Fitting a minibinder to a helix-turn-helix domain

The surface this binder covers lies on the C-terminal helices of a helix-turn-helix domain from Eubacteriales. It is a long strip of methionine, leucine, isoleucine and aromatic side chains, bordered by charged residues. The binder is a 73-residue miniprotein with three helices.

Target sequence: MKTEKKEINIQIGKRLQTARENSGYTQEVFAETLDVGVEHYRKIESGVYGLQPEKMLILYEKYRIEPTYLVTGDTNHKVDIELFLANCSREERDAFIDRMLAYMRKLMTGR

Starting binder: SDEARLKAETVAFLRSEFIKYNPDASPEAIAAYERFVSRVLDIIAEKFRVPREAGDEEKELELADEQEAFLRQ

In silico complex, binder last:
Amino acid sequence: MKTEKKEINIQIGKRLQTARENSGYTQEVFAETLDVGVEHYRKIESGVYGLQPEKMLILYEKYRIEPTYLVTGDTNHKVDIELFLANCSREERDAFIDRMLAYMRKLMTGR
Amino acid sequence: SDEARLKAETVAFLRSEFIKYNPDASPEAIAAYERFVSRVLDIIAEKFRVPREAGDEEKELELADEQEAFLRQ
Repeated sequence: MKTEKKEINIQIGKRLQTARENSGYTQEVFAETLDVGVEHYRKIESGVYGLQPEKMLILYEKYRIEPTYLVTGDTNHKVDIELFLANCSREERDAFIDRMLAYMRKLMTGR
Repeated sequence: SDEARLKAETVAFLRSEFIKYNPDASPEAIAAYERFVSRVLDIIAEKFRVPREAGDEEKELELADEQEAFLRQ
């Protein structure tokens, strides 16, 4: 129980940190936005404290950080495809594209 | 269903390819990759389902060309 609770908080905290850094804001700014002390905020990012649902809503309204991303790690699939392909070797990219095209062809034949 | 079986086979293949090219990938990275692939396949299947159910083969071919161009850019 305690180990799983800490793990989910650690993952949410990591994603929150990533979203904040991508937005270009400091921990101090996010702490102010969430109306918490900066040390409390650092504990949220490190996973010592959980991120409460109402605070997730504030982040969504202010910065468009999706609660589903924070909780699950899901992202926009087109951006993920572009990043995946950009970081692949040519061989891995070609195999991925070929298999995706095969999938589409099989969908069209109605098999 | 056939669509569900096709999806499962495609995910399994792409997972094995991911591990082949990323042998140090953590279990978490492999799981994240599987979720990514699963979402992409669902979106593609939904795009093709509408014209397929309408019998619009020309639209299906247009969609296939659009997706190929996107993947190859």

Every structure and effect here is computational: a prediction, not an assay, decides how each mutant is labelled. Each mutant is made from the working design, the best so far, and compared with it. Replacements always refer to the binder.

1. Y21F removes the hydroxyl from a helix 1 tyrosine that lies against the target's E91 and E92. The mutant ranks better and becomes the working design. Phenylalanine keeps the same neighbors, and binder L71 picks up target M100. The ring may mainly need the carbon stems of these glutamates, though the contacts leave the gain largely unexplained.

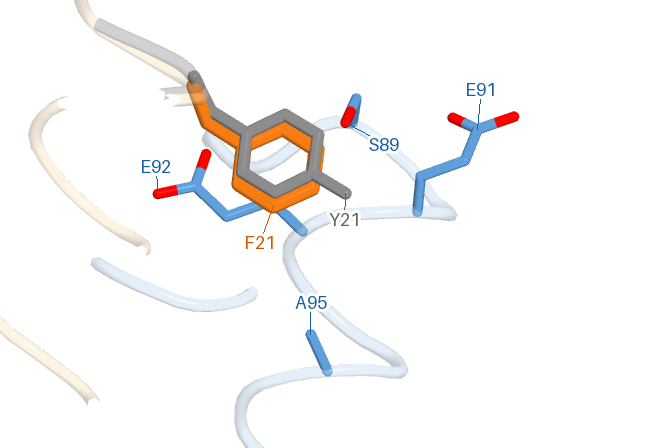
Y21F near target E91, E92 and A95, with the old side chain gray, the new one orange and the target's residues blue. Throughout, dashed lines are the polar contacts of just the one model drawn; the discussion ignores those that don't recur across predictions.

2. F48K puts a lysine in helix 2, where phenylalanine rests on the target's M104, L107 and M108. It ranks far worse and is dropped. The complex cannot be modelled with confidence, probably because a charged side chain is a poor substitute for a ring on so greasy a patch.

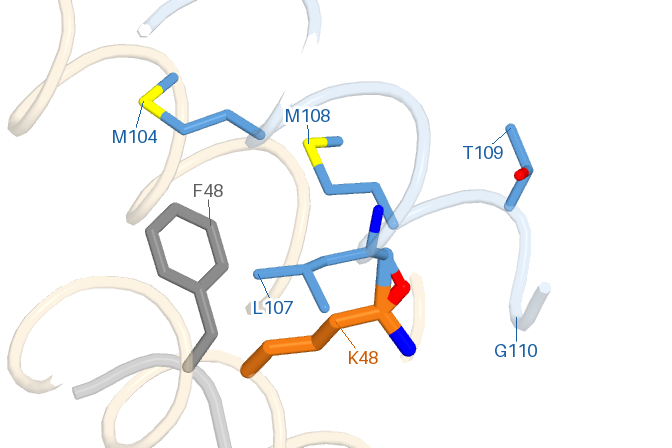
F48K beside target M104, L107 and M108.

3. A64Y enlarges a helix 3 alanine whose only partner is the target's M108. This is predicted to strengthen binding, and it is carried forward. The tyrosine spreads across target L101, M104, R105 and M108 and hydrogen bonds to R105, while binder R72 gains a salt bridge to target D98. Alanine apparently left usable surface uncovered.

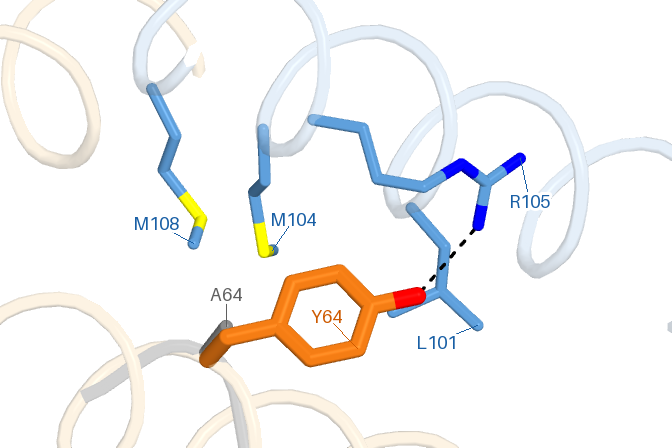
A64Y with target L101, M104, R105 and M108.

4. F21Y+E60Q restores the tyrosine next to target E91 and E92 and neutralizes a helix 3 glutamate touching target M108. The ranking is essentially unchanged, so the working design stays. Both positions keep their partners. Either the hydroxyl costs little here or the glutamine offsets it.

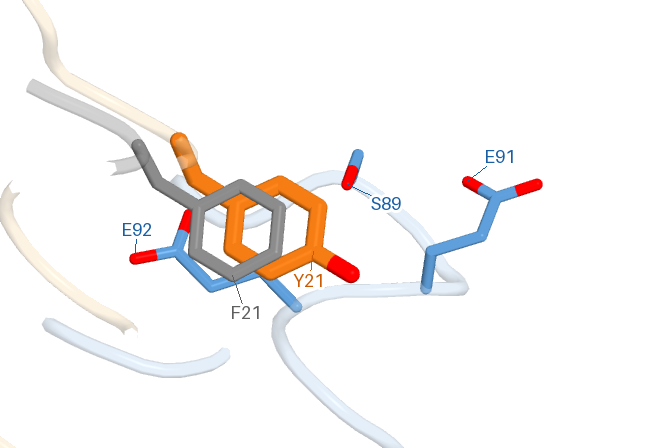
F21Y next to target S89, E91 and E92.

5. L41F swaps in a ring for a helix 2 leucine that sits against the target's M100 and Y103, with a backbone hydrogen bond to Y103. The mutant is expected to be a weaker binder and is set aside. Those contacts survive, but binder E3 loses target L107. The extra bulk may nudge the neighboring helix out of place.

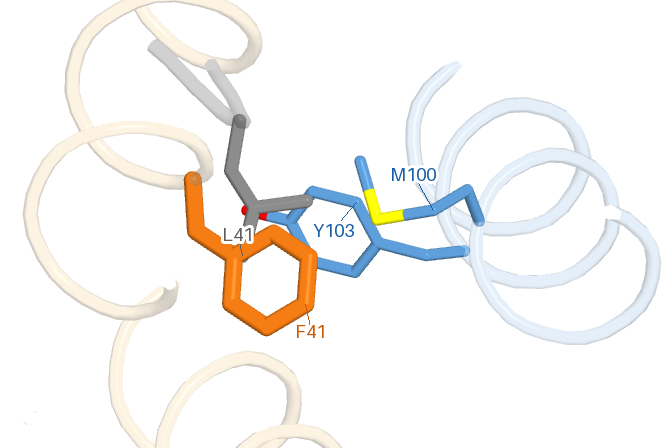
L41F against target M100 and Y103.

6. N22G+L41F+F70Y+R72A touches several regions. Loop residue N22 hydrogen bonds to target E92, and L41 meets target M100 and Y103. In helix 3, F70 lies on target K78, I81 and E82, while R72 contacts target I97 and pairs with D98. The combination ranks far worse and is discarded. No reliable arrangement of the complex emerges. Removing polar anchors may compound the cost of L41F, but the blame cannot be divided.

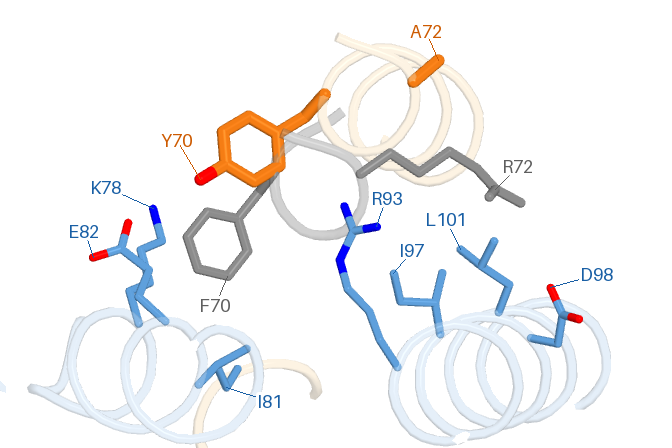
F70Y and R72A, laid onto the earlier design's pose, near target K78, I81, E82, I97 and D98.

7. I43R+F70W replaces a helix 2 isoleucine touching target H77 and the phenylalanine on target K78, I81 and E82. The pair is predicted to destabilize the complex and is not kept. Arginine finds no lasting partner. Tryptophan holds I81 and hydrogen bonds to E82 but gives up K78. Lost packing at either position could be responsible.

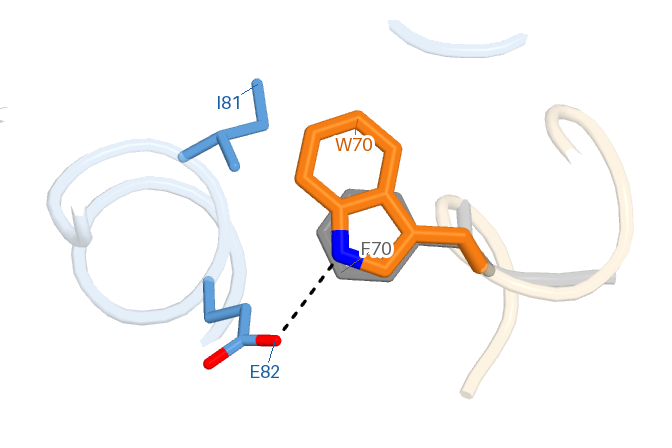
F70W with target I81 and E82.

8. D2V+Q67N changes an aspartate at the start of helix 1 that grazes target R111, and shortens a helix 3 glutamine on target M104. This mutant ranks better and takes over as the working design. Valine settles against R111, and asparagine stays on M104. Such modest differences do not reveal which replacement helps.

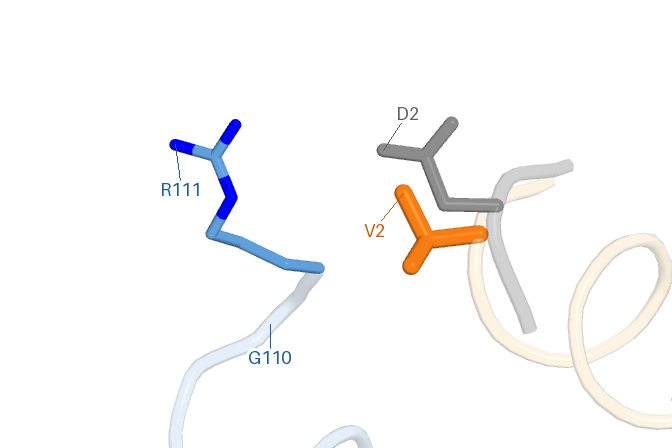
D2V near target G110 and R111.

9. L41F+I44Y places rings at neighboring helix 2 positions, where leucine contacts target M100 and Y103 and isoleucine contacts target Y103 and M104. Binding is predicted to weaken sharply, and the mutant is dropped. The new tyrosine reaches M100 and M104 but leaves Y103. Binder A45 loses target L107, and binder R52 loses its hydrogen bond to the backbone of target M108. Crowding in the middle of the interface is a plausible cause.

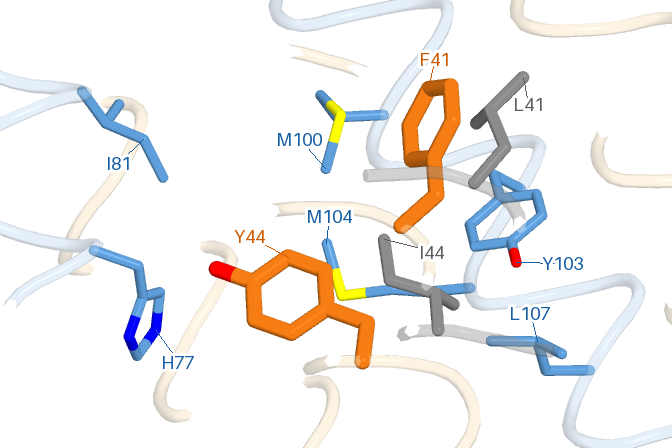
I44Y and L41F among target M100, Y103, M104 and L107.

10. E17Q+F18H+K47E+E60Q mostly alters residues on the fringe. In helix 1, E17 brushes target A95 and F18 brushes target F84 and E92. In helix 2, K47 just reaches target H77, while E60 rests on target M108. The result is expected to be a stronger binder, and all the replacements carry forward. Histidine hydrogen bonds to E92, and the others change their contacts little. That bond or the rearranged charges might help, but no replacement can be credited alone.

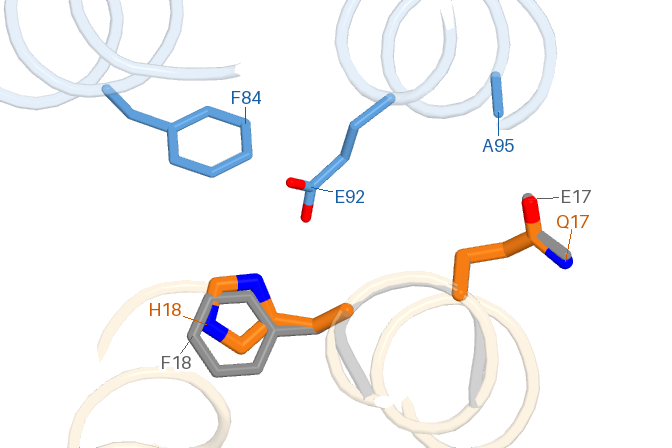
F18H and E17Q near target F84, E92 and A95.

11. V2D returns aspartate to position 2, where valine now only skims target G110 and R111. It ranks about the same, and valine stays. The aspartate makes no persistent contact. This position seems to matter little, which hints that Q67N mattered more in mutant 8, although the background has since changed.

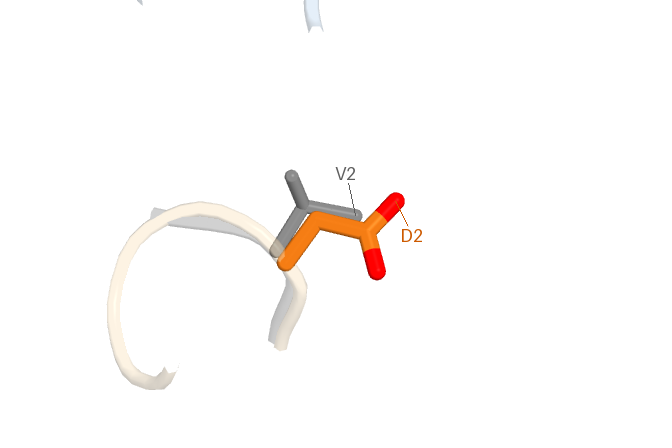
V2D, with no target residue close enough to be drawn.

12. A45S+F48Y adds hydroxyls to the helix 2 alanine on target L107 and the phenylalanine on target M104, L107 and M108. Predicted binding holds level, and neither is adopted. Both positions keep their packing. Serine hydrogen bonds to target Y103 while the backbone of binder L41 stops doing so, which looks like an even trade.

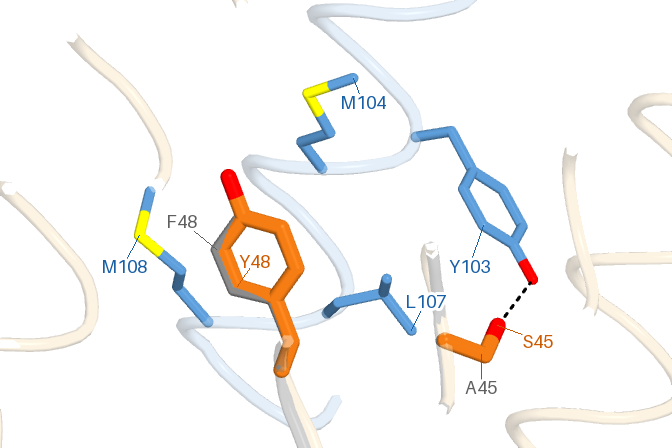
F48Y and A45S with target Y103, M104, L107 and M108.

13. L14F+F48P enlarges a helix 1 leucine lying on target F96 and R99, and puts proline in place of the ring on target M104, L107 and M108. The mutant ranks far worse and goes no further. Its placement on the target is uncertain. Proline both removes the ring and tends to break helices, making it the likelier culprit, though L14F is not tested alone.

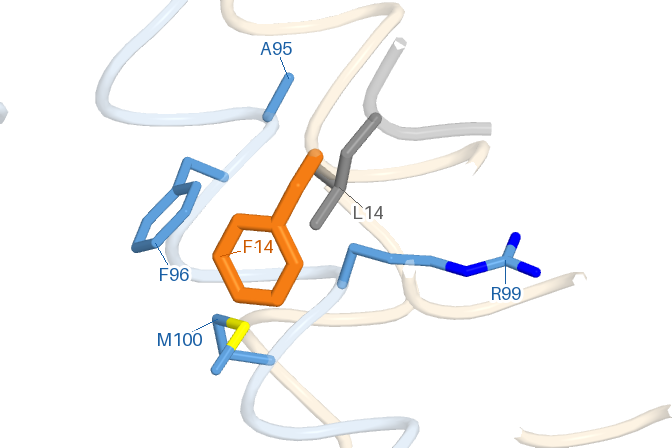
L14F, laid onto the earlier design's pose, near target A95, F96, R99 and M100.

14. F48Y on its own adds a hydroxyl to that same ring over target M104, L107 and M108. The complex is predicted to be about as stable as before, so phenylalanine remains. Tyrosine covers the same patch. Set beside lysine and proline, this suggests that the aromatic ring is what counts.

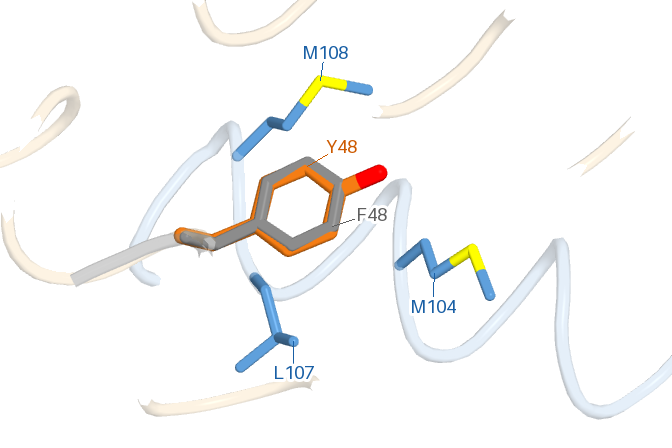
F48Y over target M104, L107 and M108.

15. H18F+E46V reverts the histidine bonded to target E92 and replaces a helix 2 glutamate with no regular target partner. The pair is predicted to stabilize the complex and enters the working design. Phenylalanine leans on target F84, and valine nestles against target T68, V71 and T72. Binder R5 also gains a hydrogen bond to the backbone of target R111. Valine suits those small, branched neighbors and may drive the gain, but it is not isolated from H18F.

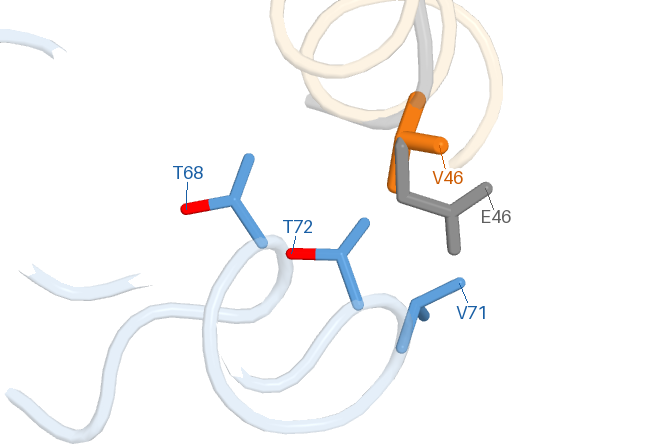
E46V with target T68, V71 and T72.

16. I43N+Y64K changes the isoleucine now touching target T68, D74 and H77, along with the tyrosine spanning target L101, M104, R105 and M108. This is expected to be a much weaker binder and is discarded. Asparagine retains only H77, despite forming a hydrogen bond to it, and lysine retains only M108. Both shed packing, and lysine may also be unwelcome near the positive R105.

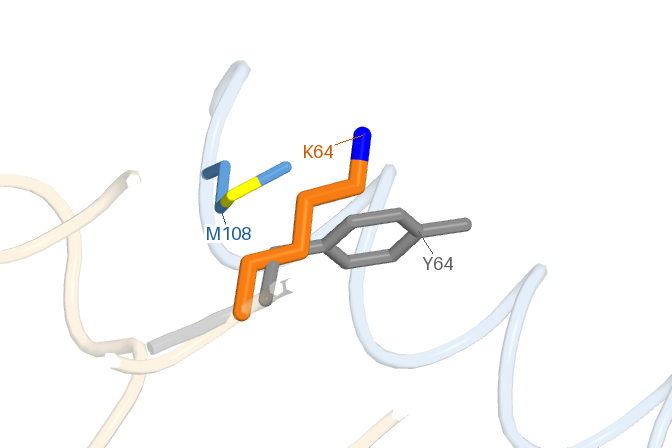
Y64K beside target M108.

17. Q17H+R39K+I44L+Q73F spans the binder. Q17 touches target A95, R39 in helix 2 grazes target D74, and I44 sits on target Y103 and M104. The terminal Q73 hydrogen bonds to target E82 and, through backbone, to R93. The mutant ranks far worse and is left behind. Histidine and leucine keep their partners, and lysine forms a salt bridge with target D80. However, phenylalanine finds no stable contact, and binder V46 slips off target V71 and T72. These losses may explain the drop, without singling out one replacement.

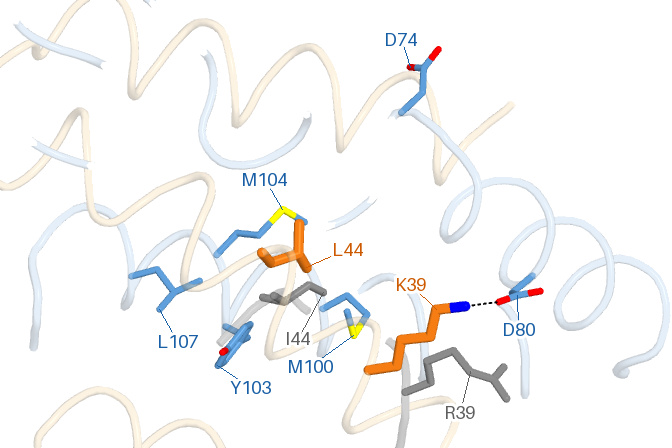
I44L and R39K with target D74, D80, Y103 and M104.

18. I43T puts a smaller, more polar branched residue where isoleucine contacts target T68, D74 and H77. It is predicted to weaken binding greatly, so isoleucine stays. Threonine only skirts target T75 and H77, and binder V46 loses target T68. A full-sized hydrophobic side chain seems necessary here, consistent with the poorer mutants that carry arginine or asparagine.

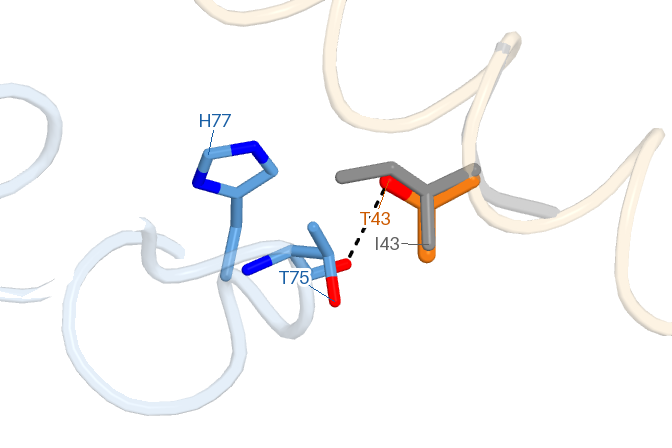
I43T near target T75 and H77.

The best design overall is mutant 15, which ranks far better than the start and has a confidently predicted interface. It carries D2V+E17Q+Y21F+E46V+K47E+E60Q+A64Y+Q67N.

Final binder: SVEARLKAETVAFLRSQFIKFNPDASPEAIAAYERFVSRVLDIIAVEFRVPREAGDEEKQLELYDENEAFLRQ

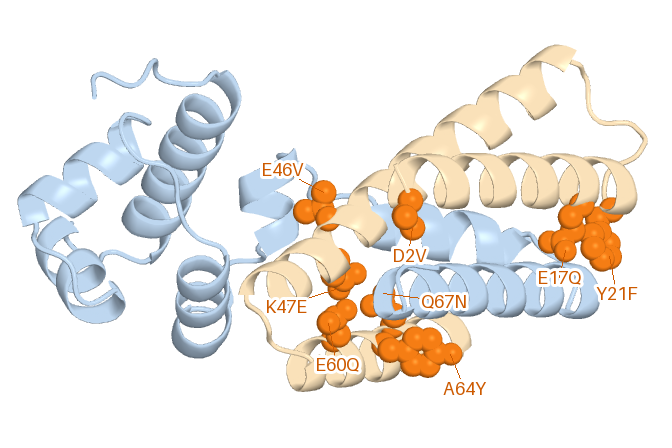
The whole final complex, with the target pale blue, the binder pale orange and side chains that differ from the start shown as orange spheres.

For this target, the predictions favor broad hydrophobic coverage. The target's stretch from M100 to M108 wants an aromatic ring at binder position 48, either phenylalanine or tyrosine, and a tyrosine at 64 that can also hydrogen bond to R105. Nearby, leucine is preferred to phenylalanine at binder position 41, and isoleucine is the safest choice at 44. The target patch around T68, V71, T72 and H77 is best served by branched nonpolar residues, isoleucine at 43 and probably valine at 46.

At the edges, the favored design keeps binder F21 by target E91 and E92 and binder F70 on target I81. It also keeps polar links from binder N22, R72 and Q73 to target E92, D98 and E82, although these are only tested in combinations. Binder position 2 appears forgiving. The predictions argue against lysine or proline at 48, polar residues at 43, extra bulk at 41 and 44, and giving up hydrophobic packing for a new hydrogen bond or salt bridge.